Student: A tyrosine on one of the target's helices sits among several binder side chains. What are the two proteins?

Tutor: The target is a type II toxin-antitoxin system RelE/ParE family toxin from Parabacteroides, and its partner is a 70-residue helical minibinder. All structures and binding changes here are computed, with no measurement to confirm them.

Student: These are the sequences, then.

Target: MAYQVKWMPNAQSQRKEILYYGLQAFGLNAARKMRESIIHMADLLERNPYMGMQEPLLSHYTYTYRSFVFHANYKLVYRVDEATYTIIVVAIWDTRREPKSLANDIDL

Starting binder, our first parent sequence: MSEEELEEYRRKRRQFLSTSPDDPNAEEYAEAFREEGKKVFKENFGDKDPSDLSDEDLKKFSKILEKLAQ

Computed backbone of the complex, before any changes:
Amino acid sequence: MAYQVKWMPNAQSQRKEILYYGLQAFGLNAARKMRESIIHMADLLERNPYMGMQEPLLSHYTYTYRSFVFHANYKLVYRVDEATYTIIVVAIWDTRREPKSLANDIDL
Amino acid sequence: MSEEELEEYRRKRRQFLSTSPDDPNAEEYAEAFREEGKKVFKENFGDKDPSDLSDEDLKKFSKILEKLAQ
Repeated sequence: MAYQVKWMPNAQSQRKEILYYGLQAFGLNAARKMRESIIHMADLLERNPYMGMQEPLLSHYTYTYRSFVFHANYKLVYRVDEATYTIIVVAIWDTRREPKSLANDIDL
Repeated sequence: MSEEELEEYRRKRRQFLSTSPDDPNAEEYAEAFREEGKKVFKENFGDKDPSDLSDEDLKKFSKILEKLAQ
């Protein structure tokens, strides 16, 4: 069965903010490339649900969270719901931010 | 957008652009500038997701930001 990506509200907000900021700070071409990267990443993840490594910063939670870096400054954080064949994206995280803040910015 | 809102946007943009990434305040200034861009987007596109915008709408937003930067 094919998996589907769903974006939790905080991850949706983070996606929006990255695109707003990309356009403001780096211009139209950079924003287009970032949008294309996000779309491509979601497509790859649907085909490879376990491609991300387990996320050490979230190891104390009931769900197993996974992540992978898709851009120099960003990683995707997600979990897999096998009961519904759903990849639940909980964050797009700026890797330059304080690592301990990650748990505060996700929908658990 | 009022003249006061425009001046605030430009002030935060300059503050962000003139700050070294190593500055202790760099993240705060980046966040303040991001919030201004979010307001401008919401005024023009509401709650639409930028990842779902057409290329034409993305160009429109870019032109709005360019005018604000001048």

So that tyrosine is target Tyr20. The first mutant combines Ser51Gln, Leu58Tyr and Leu65Thr in the binder. Loop residue Ser51 hydrogen-bonds to target Arg15, while in helix 3, Leu58 lies against target Leu28 and Arg32, and Leu65 against Leu23 and Gln24. How does it fare?

Tutor: It is a poorer predicted binder, so the parent sequence stays. No reliable bound structure emerges, and the three mutations cannot be judged separately.

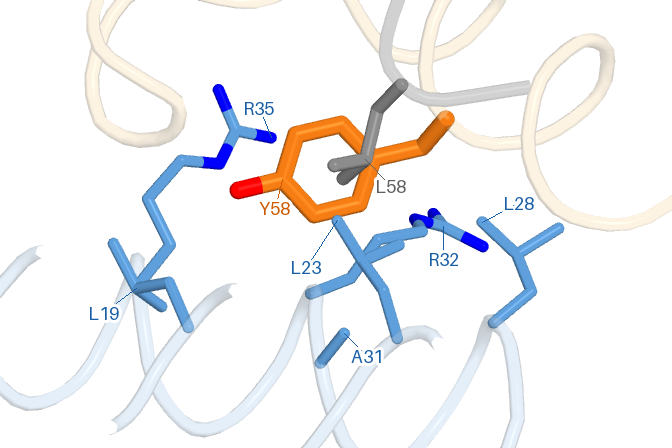
Leu58Tyr near target Leu23, Leu28 and Arg32, with the old side chain gray, the new one orange and target residues blue. Only one of the repeated predictions is pictured each time, with dashes for its possible hydrogen bonds; only those that persist from model to model count as bonds in the text.

Student: What about Asp49Gln? This loop aspartate forms a salt bridge with target Arg15 and rests against Lys16.

Tutor: The mutant is expected to be a weaker binder. Its placement is uncertain, but a short, acidic side chain plausibly suits those basic neighbors better than a longer, neutral one.

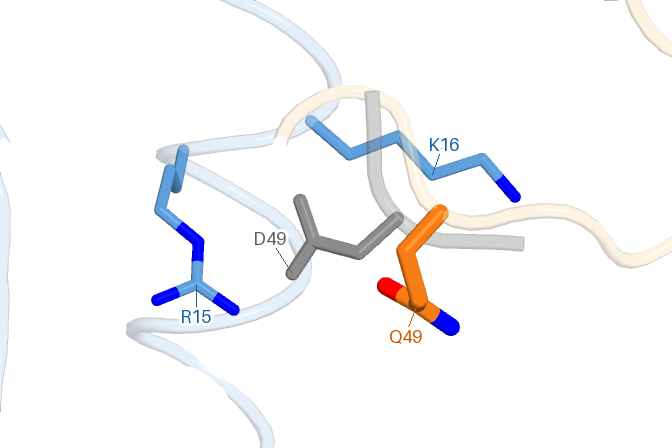
Asp49Gln beside target Arg15 and Lys16.

Student: And Leu65Gln alone, at the helix 3 contact with target Leu23 and Gln24?

Tutor: That is also a poorer predicted binder, with no dependable pose. A polar amide is probably a worse cover for the hydrophobic Leu23.

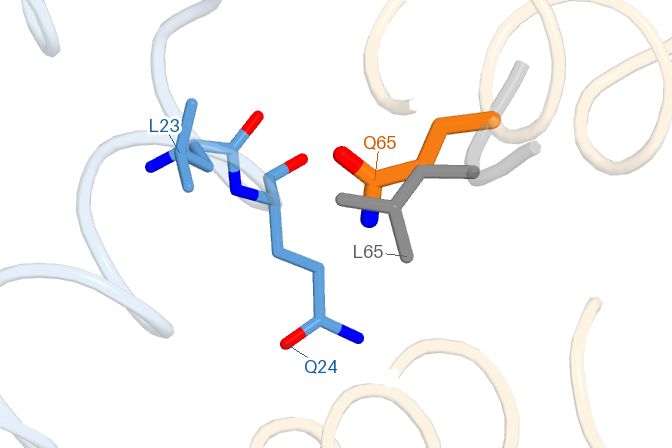
Leu65Gln with target Leu23 and Gln24.

Student: Ser51Glu replaces the serine hydrogen-bonded to target Arg15 with an acid. What happens?

Tutor: We expect a weaker binder, despite the complementary charges. The new contacts are unresolved, but this loop position may lack room for a long side chain.

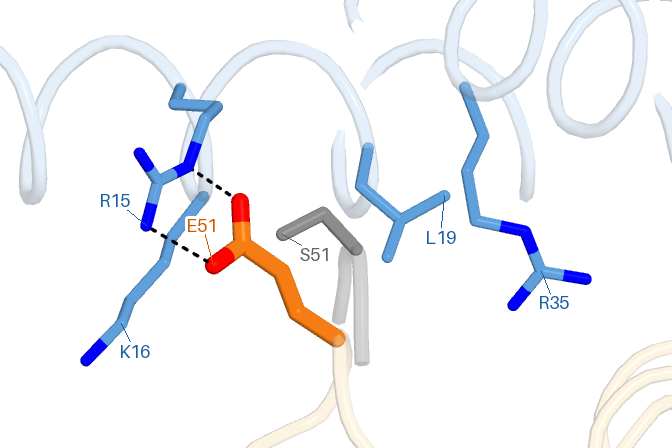
Ser51Glu near target Arg15, Lys16, Leu19 and Arg35.

Student: In helix 2, Phe41 packs against target Tyr20. What does Phe41Tyr do?

Tutor: It gives a poorer predicted binder that cannot be placed with confidence. The added hydroxyl might crowd its neighbors or be buried without a hydrogen-bond partner.

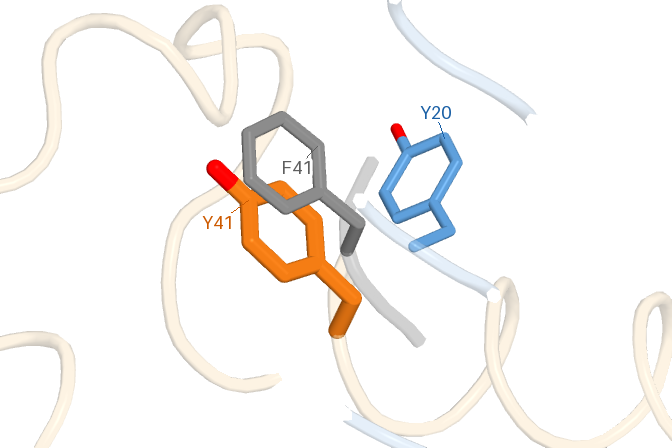
Phe41Tyr next to target Tyr20.

Student: How about Leu65Ala, shortening the side chain that meets target Leu23 and Gln24?

Tutor: This mutant is expected to be a weaker binder, again without a trustworthy pose. Taken with the glutamine result, it suggests that the position needs both bulk and nonpolar character.

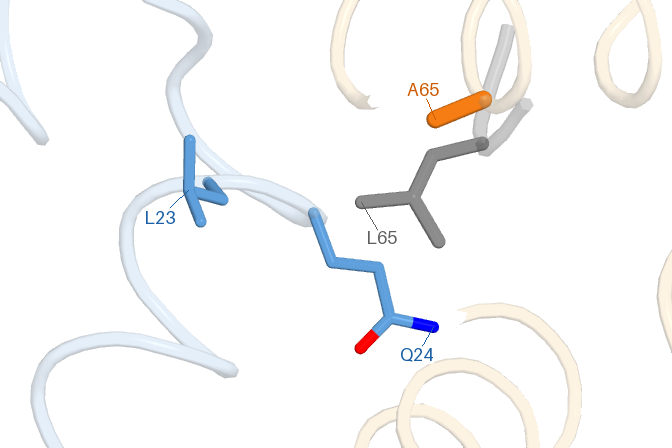
Leu65Ala opposite target Leu23 and Gln24.

Student: Asp55, in helix 3, makes a salt bridge with target Arg35. What comes of Asp55Ser?

Tutor: A far poorer predicted binder, so the starting design remains the parent sequence. The bound arrangement is unclear, but serine cannot balance the positive charge of target Arg32 and Arg35, which is the likely cost.

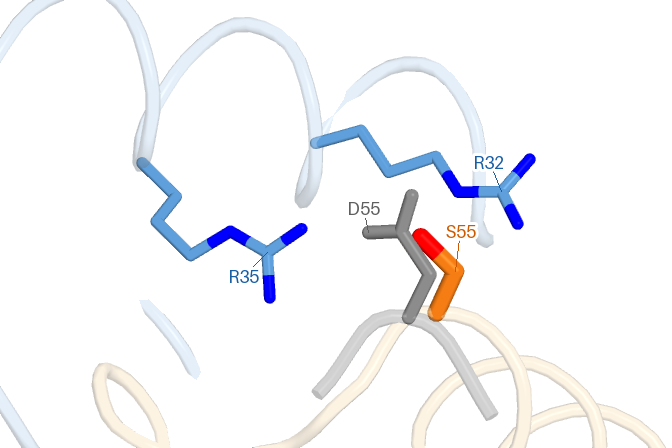
Asp55Ser near target Arg32 and Arg35.

Student: Loop residue Pro50 sits against target Lys16, Leu19 and Tyr20. What about Pro50Ile?

Tutor: It is expected to be a far stronger binder and becomes the parent sequence. Isoleucine touches the same residues, perhaps filling the space between them more fully or letting the loop settle differently. Elsewhere, binder Asp55 gains a salt bridge with target Arg32, while Asp49 loses its bridge with Arg15, so that particular pairing seems dispensable here.

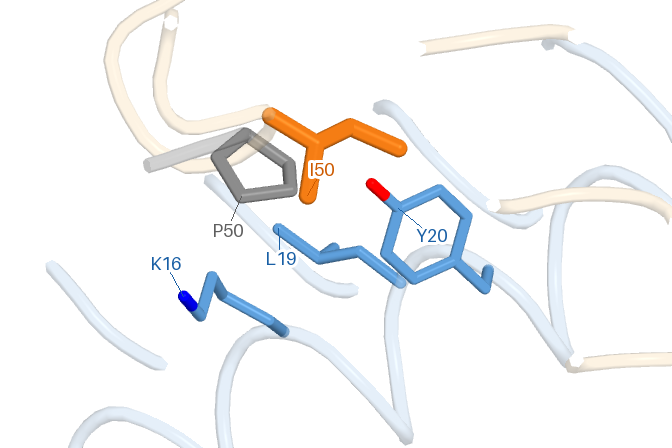
Pro50Ile among target Lys16, Leu19 and Tyr20.

Student: In this parent sequence, Ser62 of helix 3 contacts target Leu28. How does Ser62Ile compare?

Tutor: It is a far poorer predicted binder, with no credible pose. A nearby leucine does not guarantee room for a hydrophobic partner, and the helices may approach too closely here for a larger side chain.

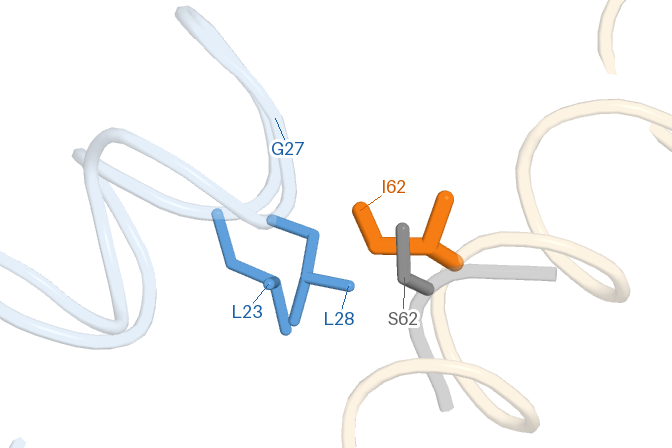
Ser62Ile near target Leu23, Gly27 and Leu28.

Student: Take Phe33His, Ile50Phe and Ser62Tyr together. Phe33, in helix 2, packs against target Gln24 and shares a backbone hydrogen bond with it. Ile50 meets target Lys16, Leu19 and Tyr20, and Ser62 meets Leu28.

Tutor: That mutant is expected to be a much weaker binder, and its position on the target is unresolved. Crowding at 62 would fit the isoleucine result, though either of the other mutations could contribute.

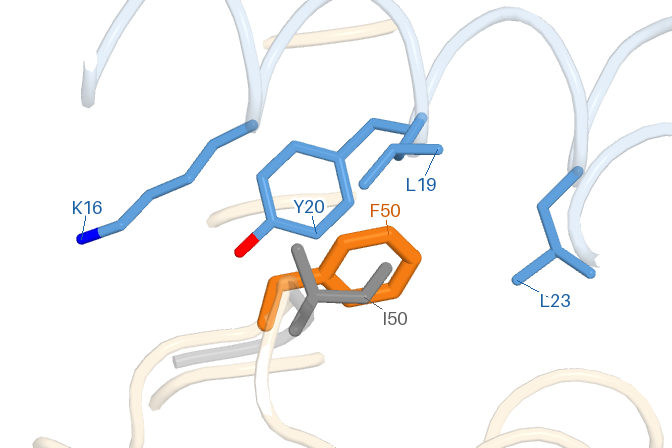
Ile50Phe with target Lys16, Leu19, Tyr20 and Leu23.

Student: What about Ser51Ala? The serine both touches target Arg15 and hydrogen-bonds to it.

Tutor: It is about as good a predicted binder as the parent sequence and is not adopted. Alanine still touches Arg15, without the hydrogen bond. Binder Asp49 regains its bridge with Arg15, Arg34 reaches target Tyr20, and Ser54 forms a backbone hydrogen bond with Arg35. Small size seems to matter more at 51 than the hydroxyl.

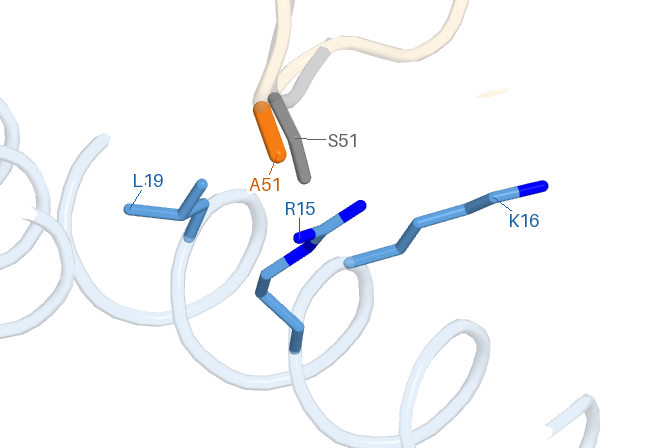
Ser51Ala beside target Arg15, Lys16 and Leu19.

Student: Next come Phe41Leu, Leu58Lys and Lys59Glu together. Phe41 rests on target Tyr20, and the other two original residues on Leu28.

Tutor: The combination is a far poorer predicted binder and has no reliable pose. Losing the aromatic ring could hurt, as could placing a lysine near the target's arginines, but the effects cannot be separated.

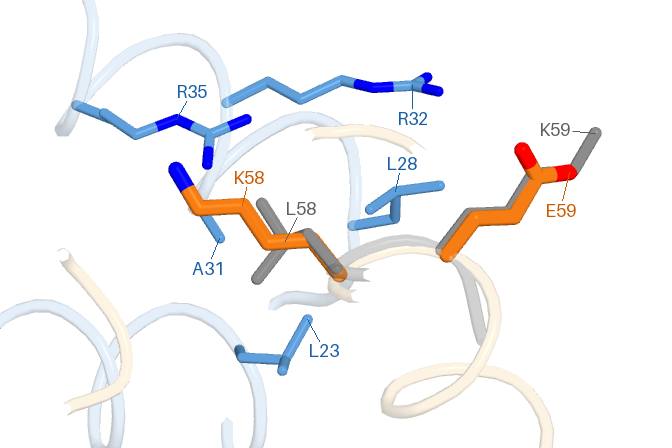
Leu58Lys and Lys59Glu, laid onto the parent sequence's pose, near target Leu28, Arg32 and Arg35.

Student: Glu27, in helix 2, forms a salt bridge with target Arg97. What follows from Glu27Met?

Tutor: Predicted binding is essentially unchanged, and the parent sequence stays. Methionine only grazes target Asp94 and Arg97, while binder Arg34 picks up Tyr20. That peripheral salt bridge probably adds little.

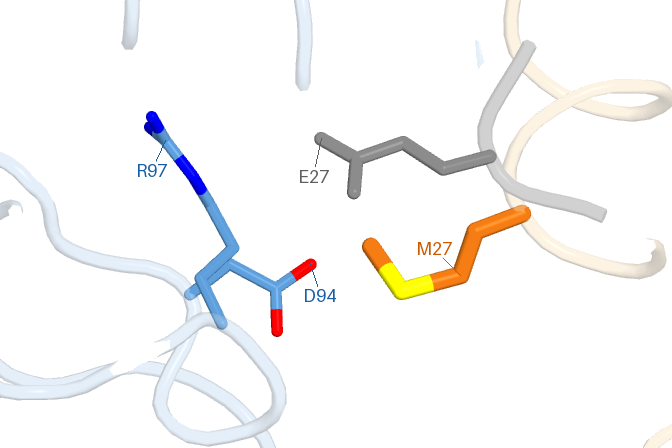
Glu27Met near target Asp94 and Arg97.

Student: And Phe33His with Arg34Tyr and Leu58Glu? Phe33 contacts target Gln24, and Leu58 contacts Leu28. Arg34, in helix 2, lies against target Glu17 and Tyr21, forming a salt bridge with the glutamate.

Tutor: We expect a far weaker binder, with no settled placement. Tyrosine cannot make that salt bridge, and glutamate is a poor cover for a leucine, although no single mutation can be blamed.

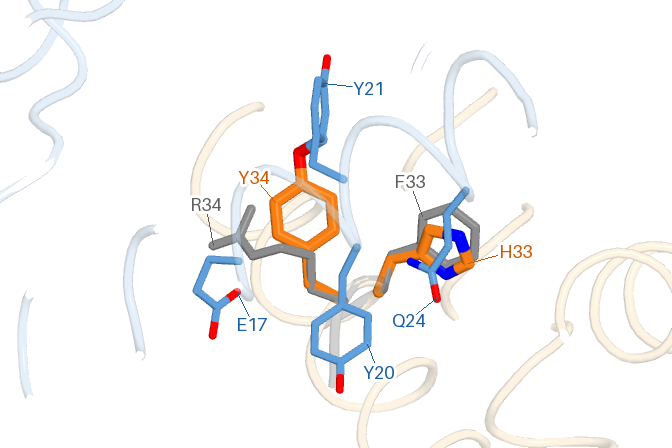
Arg34Tyr and Phe33His with target Glu17, Tyr20, Tyr21 and Gln24.

Student: What of Phe33Ser, Arg34Lys and Lys38Ile, all in helix 2? Phe33 meets target Gln24, Arg34 meets Glu17 and Tyr21, and Lys38 bridges to Glu17 while lying against Tyr20.

Tutor: This is a much poorer predicted binder, and its contacts cannot be read reliably. Lysine preserves the charge at 34, but the helix loses a ring and another positive charge, which may together undermine its fit.

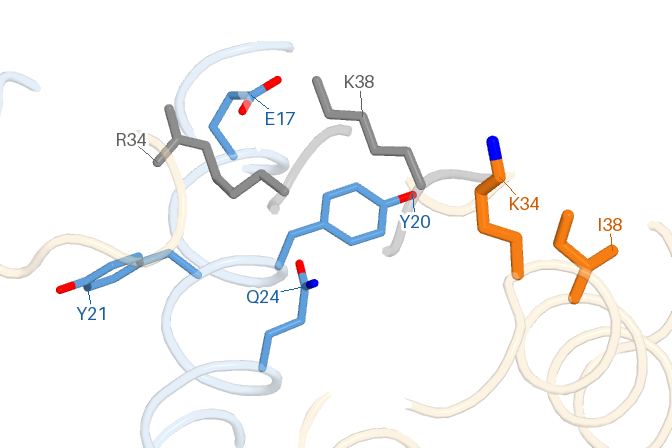
Arg34Lys and Lys38Ile, laid onto the parent sequence's pose, near target Glu17, Tyr20, Tyr21 and Gln24.

Student: Consider Phe33Tyr, Gly37Ala and Ser51Ala. Phe33 contacts target Gln24, Gly37 of helix 2 only brushes Tyr20 and Gln24, and Ser51 hydrogen-bonds to Arg15.

Tutor: The mutant is a comparable predicted binder, so the parent sequence stands. Tyr33 keeps the packing and backbone hydrogen bond with target Gln24, Ala37 packs against Tyr20, and Ala51 touches Arg15. Binder Asp49 bridges to target Arg15 and Leu58 gains Arg32, while Arg34 trades Tyr21 for Tyr20 and Leu65 loses Leu23. The gains and losses may cancel.

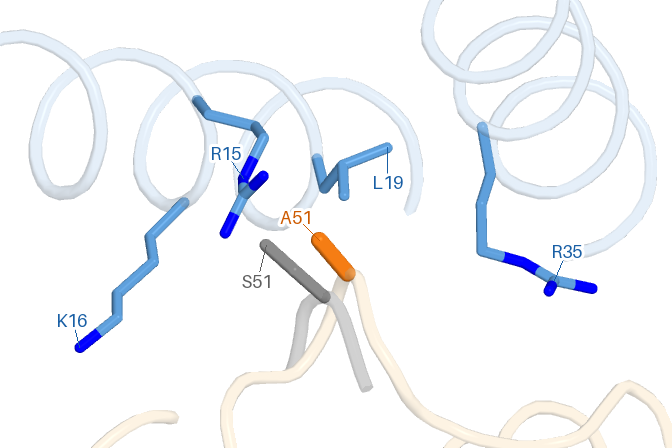
Ser51Ala near target Arg15, Lys16, Leu19 and Arg35.

Student: And Ala30Ser with Phe33Tyr and Ser51Ala? Ala30, in helix 2, has no consistent target contact, while Phe33 and Ser51 meet target Gln24 and Arg15.

Tutor: This is a better predicted binder, and all three mutations pass into the new parent sequence. Ser30 just reaches target Tyr21, Tyr33 retains the Gln24 interactions, and Ala51 rests on Arg15. Binder Arg34 adds Tyr20 without losing Tyr21, and Asp49 bridges to Arg15. Ser51Ala alone gives similar contacts without a benefit, so these do not explain the gain, and no one mutation earns the credit.

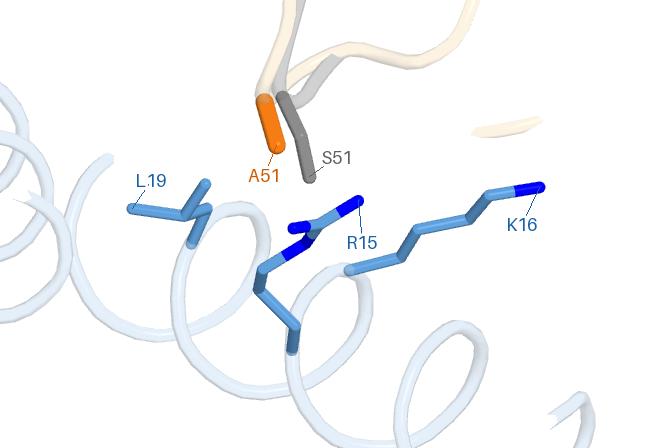
Ser51Ala with target Arg15, Lys16 and Leu19.

Student: What about Arg34His, Leu53Asn and Leu58Lys? Arg34 now bridges to target Glu17 and packs against Tyr20 and Tyr21. Loop residue Leu53 has a backbone hydrogen bond with target Arg35, and Leu58 touches Leu28 and Arg32.

Tutor: That mutant is expected to be a far weaker binder, without a convincing pose. Histidine is shorter than arginine and mostly neutral, and lysine may be repelled by target Arg32, but the individual costs are unknown.

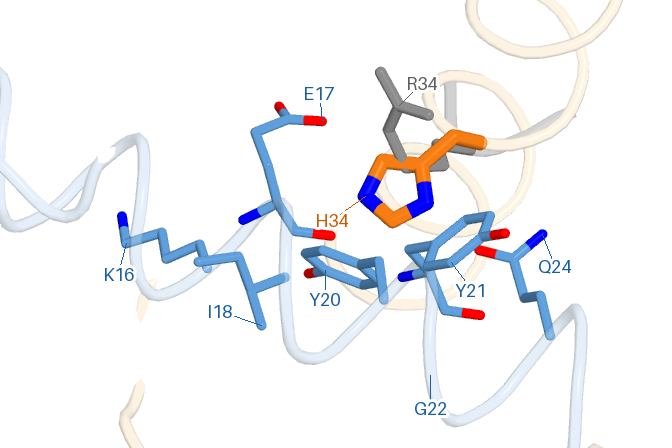
Arg34His, laid onto the parent sequence's pose, near target Glu17, Tyr20 and Tyr21.

Student: Which design is best overall?

Tutor: The one carrying Ala30Ser, Phe33Tyr, Pro50Ile and Ser51Ala. It is a far better predicted binder than the start, with a confidently modelled interface.

Its sequence is: MSEEELEEYRRKRRQFLSTSPDDPNAEEYSEAYREEGKKVFKENFGDKDIADLSDEDLKKFSKILEKLAQ

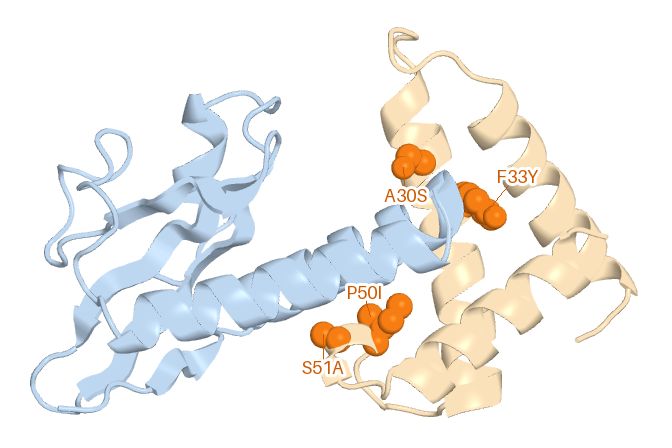
The final complex, with the target pale blue, the binder pale orange and side chains that differ from the start as orange spheres.

Student: So what does this target want from a binder?

Tutor: The predictions favor a well-fitted nonpolar core around target Leu19, Tyr20, Leu23 and Leu28. Isoleucine at binder position 50 gives the clearest gain, supported by Phe41, Leu58, Phe61 and Leu65. Phenylalanine or tyrosine at 33 suits target Gln24.

Around that core, they favor complementary charges: binder Asp49 near target Arg15 and Lys16, Asp55 near Arg32 and Arg35, and Arg34 and Lys38 facing Glu17. The case for Arg34, Lys38 and Leu58 rests on contacts and combined mutations, and Phe61 is never varied.

Positions 51 and 62 appear best kept small, while 27 tolerates losing its charge. The predictions argue against neutralizing either aspartate, adding a hydroxyl at 41, or making position 65 small or polar.